# Editing a nanobody against a BolA family transcriptional regulator

The target is a BolA family transcriptional regulator from Bdellovibrionales.

Target sequence: MTIRESLQDKLTRHFAPVHLEIENESHMHATGPRAETHFRLVLVSPAFEGVGRVDRQRRVMALFDEERARGLHALTLRVLTPAEWEAVKDDFEMVSPACRGGSKHDKRK

Starting nanobody, numbered sequentially along the chain: QLQLVETGGGLVKPGGSLRLSCVVSGFTVSDYAMAWVRQAPGKELEWVSTIFPFLGVAYYEDSVRGRFTISTDNAKNTLYLQMSSLKPEDTAVYYCARRTGGPTPDRGRYDPWGQGTQVTVSS

The predicted pose of the binder on its target:
């Protein structure tokens, strides 16, 4: 089982996410062609409703001691509720007047 | 292979208490999101509670909050629903289920399901 597969399995089982992105970013750090050392995660789950953002990070990071022993070096995490994901899925649109006025741009459709 | 078996239902008077158990085989209960869902006679399935054991957080339908408590026991690989201050409107078949997805705690997808246990709250 690759590190990517292990991350996906653990995150899916524990959080039943509505959206999950796992990006291997190891190529950005002068690693070998099959390196699994650096990942970016976007994890969207209702499990985090009422859970503070710092606590979300700490709890998700605690899952991966085995993967760290196998060479996982760094994770960049975005851990969100479904409502928070809807508000930030286009990172540059938080101040866009057109998006605020256009409810038909709901990404749940 | 995967099996959920509910027990602990029965007849109880209003204001009484019951503890439902769901013994799990084929997977480790604390590794998954788990839920209780109920169905009153002639009605649709109604979500009752969800637990995410790794986070240690639980969610409840509004009408049961403060009266019901969902929990897991890893040593027995068992999910529980402790019910107190029972009301006639709590009468239903109660199912445990493994949650596989869904957009909110109350809108889940489930696989597998238990066979259910009857709870009847009546004078």
């Amino acid at each position: 089982m690759t590190i990517r597969e292990s991350l996906q399995d653990k995150l899916t089982r524990h959080f039943a996410p509505v959206h999950l992105e796992i990006e291997n970013e190891s190529h950005m750090h002068a690693t070998g062609p099959r390196a699994e050392t650096h990942f970016r995660l976007v994890l969207v789950s209702p499990a985090f409703e009422g859970v503070g953002r710092v606590d979300r990070q700490r709890r998700v990071m605690a899952l991966f001691d085995e993967e760290r022993a196998r060479g996982l070096h760094a994770l960049t995490l975005r851990v969100l509720t479904p409502a928070e994901w809807e508000a930030v899925k286009d990172d540059f649109e938080m101040v866009s007047p057109a998006c605020r006025g256009g409810s038909k741009h709901d990404k749940r459709k | 292979q995967l099996q959920l078996v509910e027990t602990g239902g029965g007849l109880v008077k209003p204001g009484g208490s019951l503890r439902l158990s769901c013994v799990v085989s084929g997977f480790t209960v604390s590794d998954y999101a788990m839920a209780w869902v109920r169905q009153a006679p002639g009605k649709e399935l109604e979500w009752v509670s969800t637990i995410f054991p790794f986070l240690g957080v639980a969610y409840y339908e509004d009408s049961v909050r403060g009266r019901f408590t969902i929990s897991t026991d890893n040593a027995k690989n068992t999910l529980y629903l402790q019910m107190s201050s029972l009301k006639p409107e709590d009468t239903a078949v109660y199912y445990c289920a493994r949650r596989t997805g869904g957009p909110t705690p109350d809108r889940g997808r489930y696989d597998p399901w238990g066979q259910g246990t009857q709870v009847t709250v009546s004078s």

Every structure and every effect on binding described here is computed rather than measured.

1. Y59N, in CDR2, seems to help predicted binding. The tyrosine hydrogen-bonds to the backbone of target P46, A47 and E49, whereas asparagine only grazes that loop. Elsewhere, binder A33 gains a backbone hydrogen bond with target R13, and binder F52 reaches target P46, so the smaller residue may let the nanobody settle differently. This variant becomes the parent sequence.

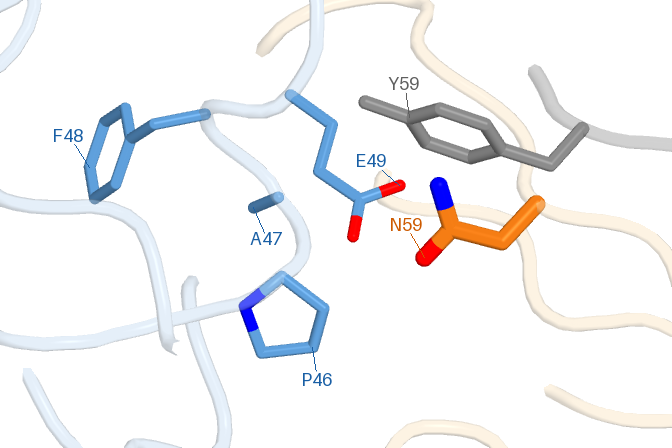
Y59N beside target P46, A47, F48 and E49, with the old side chain gray, the new one orange and target residues blue. These views use one predicted model apiece and draw its polar contacts as dashes; only those that persist from model to model count as bonds in the text.

2. Carrying F52M in CDR2, the binder forms a modelled interaction far weaker than that of the parent sequence. Phenylalanine rests against target F15, P46 and A47, while the methionine variant cannot be placed reliably. A flexible chain may be a poor substitute for a flat ring here.

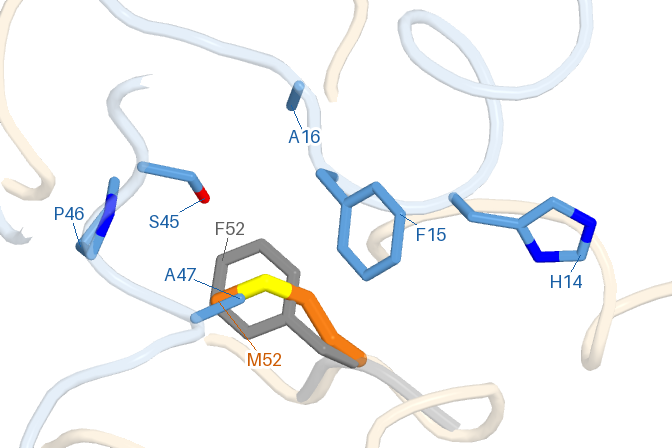
F52M laid onto the earlier pose, near target F15, P46 and A47.

3. F52Y leaves the nanobody a stronger predicted binder, and the edit is kept. Tyrosine holds a ring against target F15 and A47, but its hydroxyl has no evident partner, so the contacts do not explain the gain.

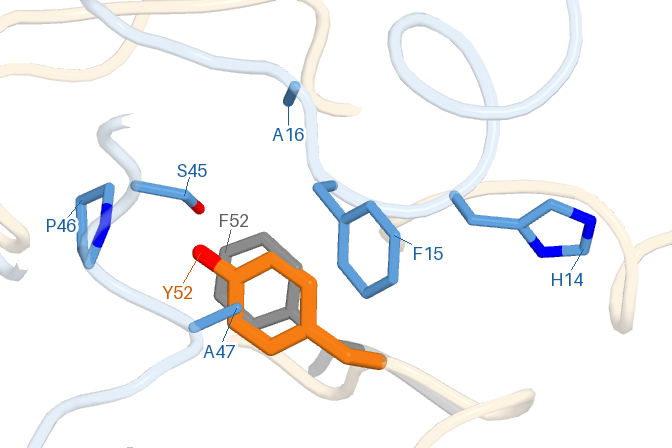
F52Y with target F15, P46 and A47.

4. Under Y32D, in CDR1, computed binding is impaired. Both side chains lie against target R13, and aspartate adds a salt bridge to it. That charge pair may not repay the loss of a broad ring alongside the arginine.

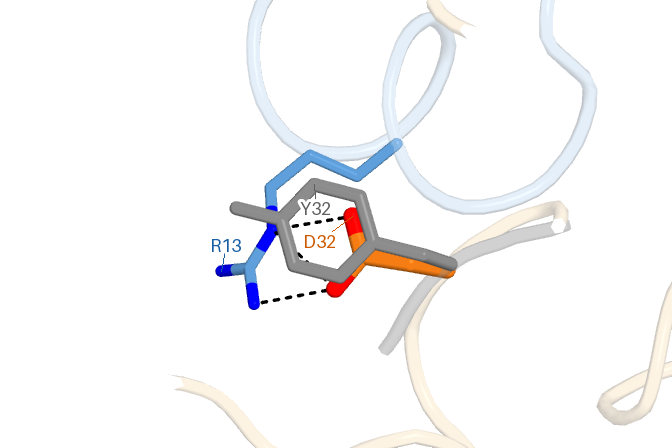
Y32D beside target R13.

5. The P105I variant, altered in CDR3, is predicted to engage the target more strongly than the parent sequence and replaces it. Proline touches target P46, while isoleucine makes no lasting contact in this model. Removing proline's backbone constraint could help the loop, but the contacts themselves offer no explanation.

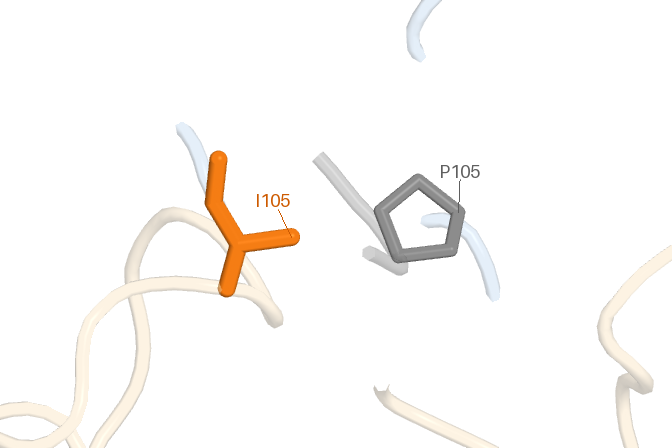
P105I, with the earlier binder laid onto the new pose and no target residue near enough to draw.

6. A33E, in CDR1, is predicted to weaken binding greatly. Alanine makes a backbone-to-backbone hydrogen bond with target R13, and with glutamate no dependable complex emerges. Such a close approach of the two main chains probably leaves little room for a longer, charged side chain.

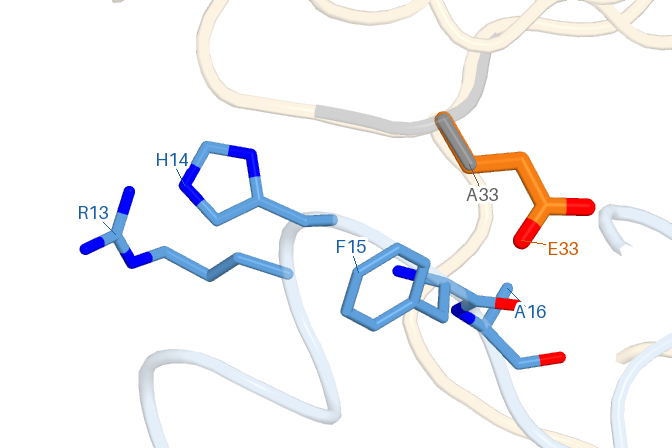
A33E superposed on the earlier pose, near target R13, H14, F15 and A16.

7. F54Y, in CDR2, appears to help modelled binding and is carried forward. The ring keeps its contacts with target H14, F15, R59 and L63, all helical residues, and the tyrosine adds hydrogen bonding with R59, including to its backbone. Gaining polar contacts at no cost in packing plausibly accounts for the improvement.

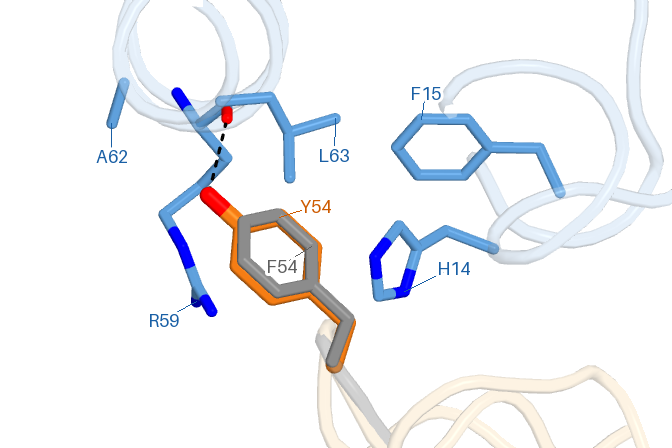
F54Y among target H14, F15, R59 and L63.

8. With A33Y, the computed interaction is far weaker than that of the parent sequence. Where alanine supports the backbone bond to target R13, tyrosine yields no trustworthy binding arrangement. A neutral ring fares as badly as glutamate, which points to bulk as the shared problem.

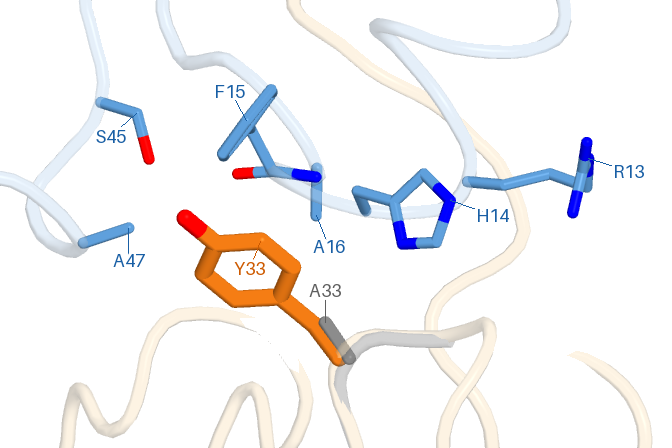
A33Y laid onto the earlier pose, near target R13, H14, F15 and A16.

9. Y54R makes the nanobody a much weaker predicted binder. Arginine still touches target H14 and L63 but loses F15 and every contact with R59, whose positive charge may also repel it. Binder D31 gains a salt bridge to target R13 and contact with H14, evidently too little to compensate.

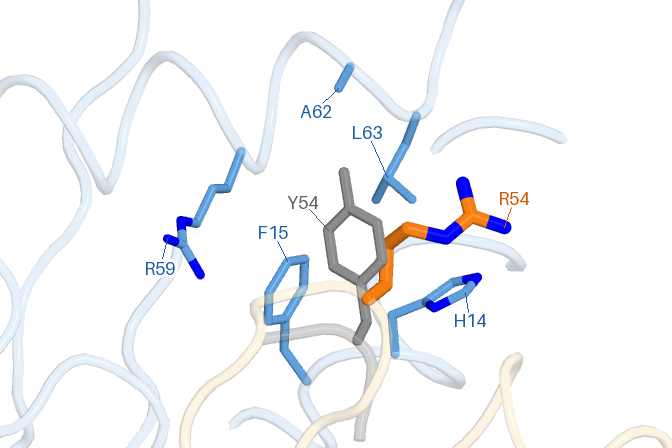
Y54R with target H14, F15, R59 and L63.

10. Under L55Y, in CDR2, modelled binding is severely impaired. Leucine fits among target F15, A47, F48 and R59; tyrosine gives up A47 and F48, reaching L63 and the R59 backbone instead. Neighbouring binder Y54 also loses its contact with target F15 and its hydrogen bonds to R59. The ring seems too large for this spot and probably displaces its neighbour.

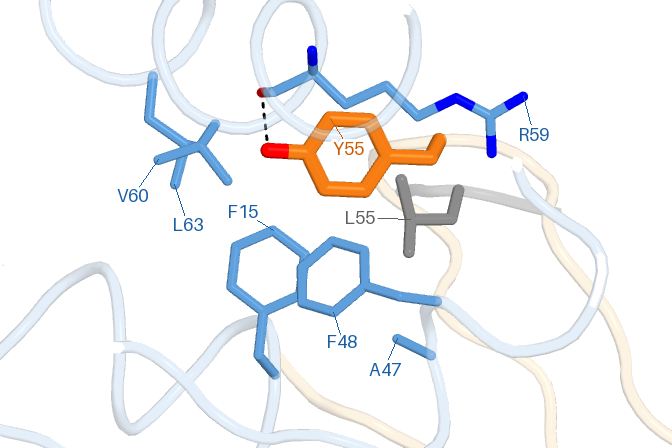
L55Y among target F15, A47, F48, R59 and L63.

11. The R99Y variant, in CDR3, is expected to engage the target less strongly than the parent sequence. Arginine and tyrosine both lean on target A16, so the contacts leave the preference for arginine unexplained.

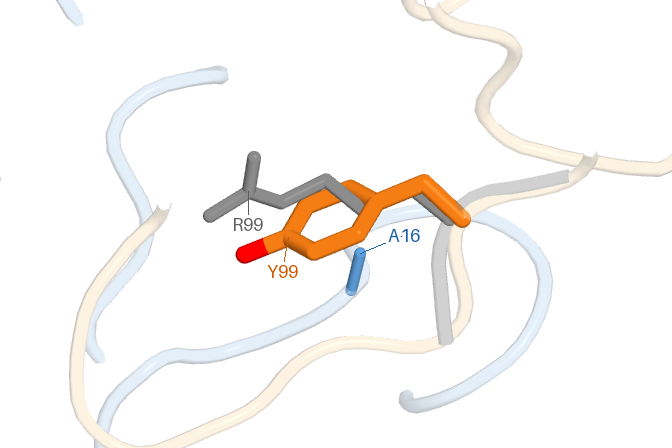
R99Y beside target A16.

12. I105F is predicted to leave binding about unchanged, and isoleucine stays. Neither side chain holds a consistent contact with the target in this comparison, which fits a peripheral position that accepts either hydrophobic shape.

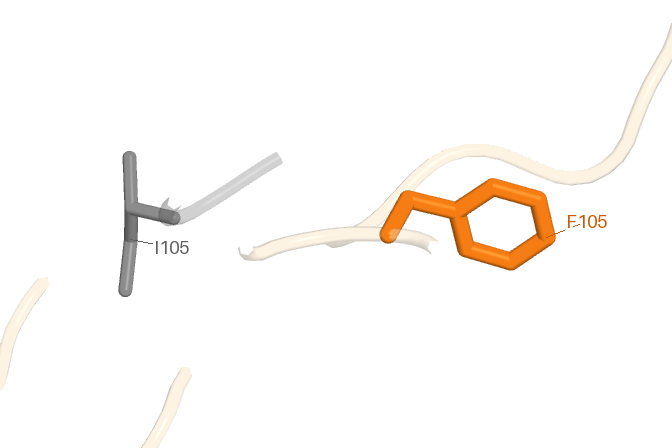
I105F, with the earlier binder superposed on the new pose and no target residue within drawing range.

13. Y54L seems to hurt predicted binding badly. Leucine retains target H14, F15 and L63 but loses both packing and hydrogen bonding with R59. New links from binder D31 to target R13, and from the binder L55 backbone to target R59, do not rescue it. Taken with Y54R, this suggests that position 54 needs a ring that reaches R59.

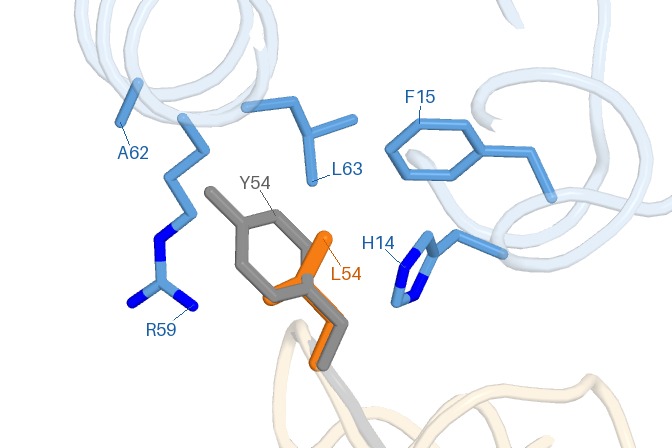
Y54L with target H14, F15, R59 and L63.

14. Carrying Y52E, the binder forms a far weaker computed interaction than the parent sequence does. In the parent model, tyrosine covers target F15, P46 and A47; the glutamate variant has no convincing placement. As with methionine, the ring is gone, and burying a carboxylate against this nonpolar patch would probably add a further cost.

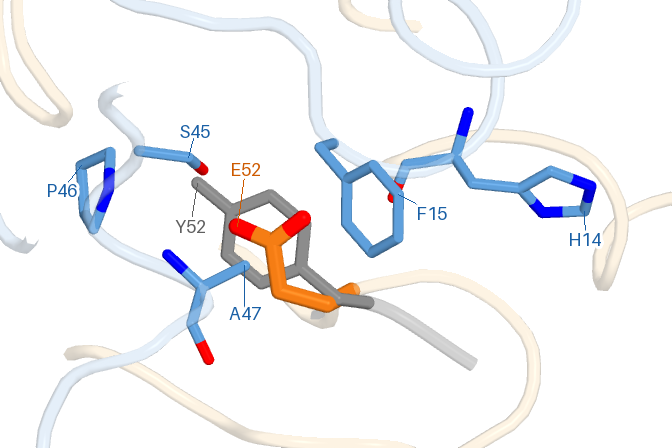
Y52E laid onto the earlier pose, near target F15, P46 and A47.

15. N59Y leaves the nanobody a stronger predicted binder, and the restored tyrosine joins the parent sequence. Asparagine touches only target P46, whereas tyrosine lies along A47, E49 and G50 and hydrogen-bonds to the backbone of A47 and G50. Binder D31 also regains its salt bridge with target R13. This reverses the first edit, but F52Y, P105I and F54Y have arrived since, and the tyrosine now reaches G50, which it does not in the starting design. Its value apparently depends on its surroundings, though no variant isolates which intervening edit matters.

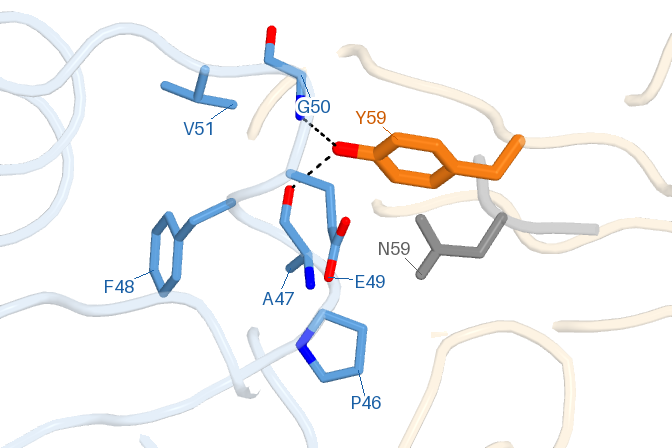
N59Y beside target P46, A47, E49 and G50.

16. Under Y32R, computed binding is roughly preserved, and the parent sequence keeps tyrosine. Arginine still lies against target R13 despite bringing two positive charges together. Since aspartate fares worse even with a salt bridge, side-chain size and packing seem to count for more here than charge.

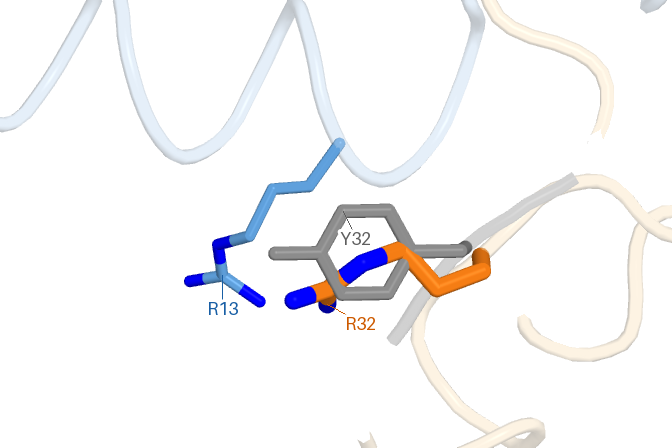
Y32R beside target R13.

17. The L55V variant is modelled as engaging the target far less strongly than the parent sequence. Valine keeps target F15 and R59, with a backbone hydrogen bond to the latter, but falls short of A47 and F48. Binder Y59 also loses its hold on target G50. Both valine and tyrosine forfeit A47 and F48, suggesting that leucine's particular length and shape are what fit.

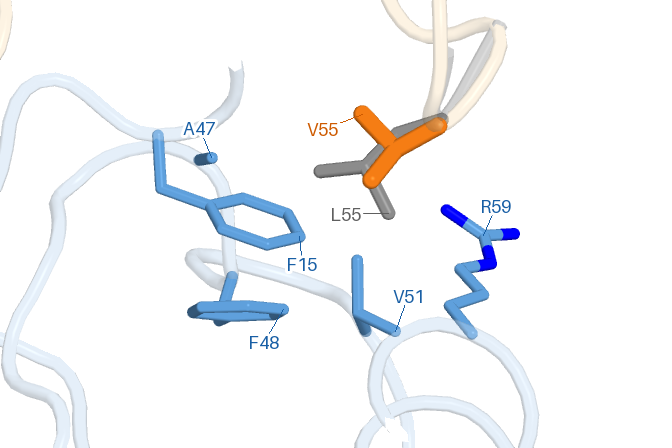
L55V among target F15, A47, F48 and R59.

18. Y52F is predicted to leave binding essentially unchanged, so tyrosine is retained. Both rings sit against target F15 and A47. Tyrosine's earlier advantage does not show in this background, which suggests that the ring matters more than the hydroxyl.

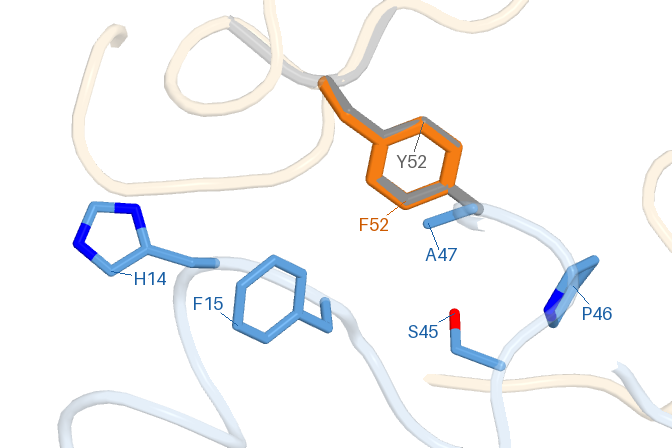
Y52F with target F15, P46 and A47.

The best design overall is variant 15, which is predicted to bind far better than the starting nanobody and has a confidently modelled interface. It carries F52Y, F54Y and P105I, with position 59 back at its original tyrosine.

Final sequence: QLQLVETGGGLVKPGGSLRLSCVVSGFTVSDYAMAWVRQAPGKELEWVSTIYPYLGVAYYEDSVRGRFTISTDNAKNTLYLQMSSLKPEDTAVYYCARRTGGPTIDRGRYDPWGQGTQVTVSS

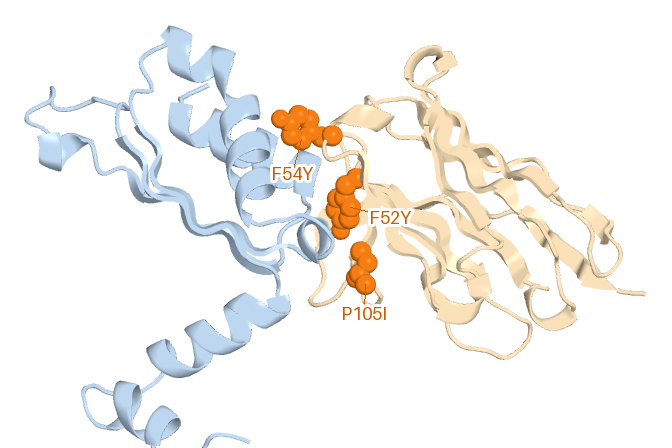
The whole final complex, with the target pale blue, the binder pale orange and the side chains changed by F52Y, F54Y and P105I as orange spheres.

Against this target, the predictions favor a binder whose CDR2 covers the largely nonpolar surface around target F15 and A47. Binder position 52 calls for an aromatic ring, either tyrosine or phenylalanine. Position 54 does best with tyrosine, which spans target H14, F15, R59 and L63 and hydrogen-bonds to the R59 backbone. Position 55 favors leucine, reaching target A47 and F48. With the other retained edits in place, tyrosine is preferred at binder position 59, where it bonds to the backbone of the target loop at A47 and G50.

Around that core, the models favor a small alanine at binder position 33, a large side chain at 32 against target R13, and arginine over tyrosine at 99 beside target A16. Binder D31 pairs with target R13 and bonds through its backbone to H14, though no variant tests it. Isoleucine, which touches target P46 in the final model, is preferred to proline at binder position 105, and phenylalanine serves about as well. The predictions argue against enlarging residue 33, removing the ring at 52 or 54, or resizing residue 55, and an added salt bridge or hydrogen bond should not be expected to make up for lost packing in that core.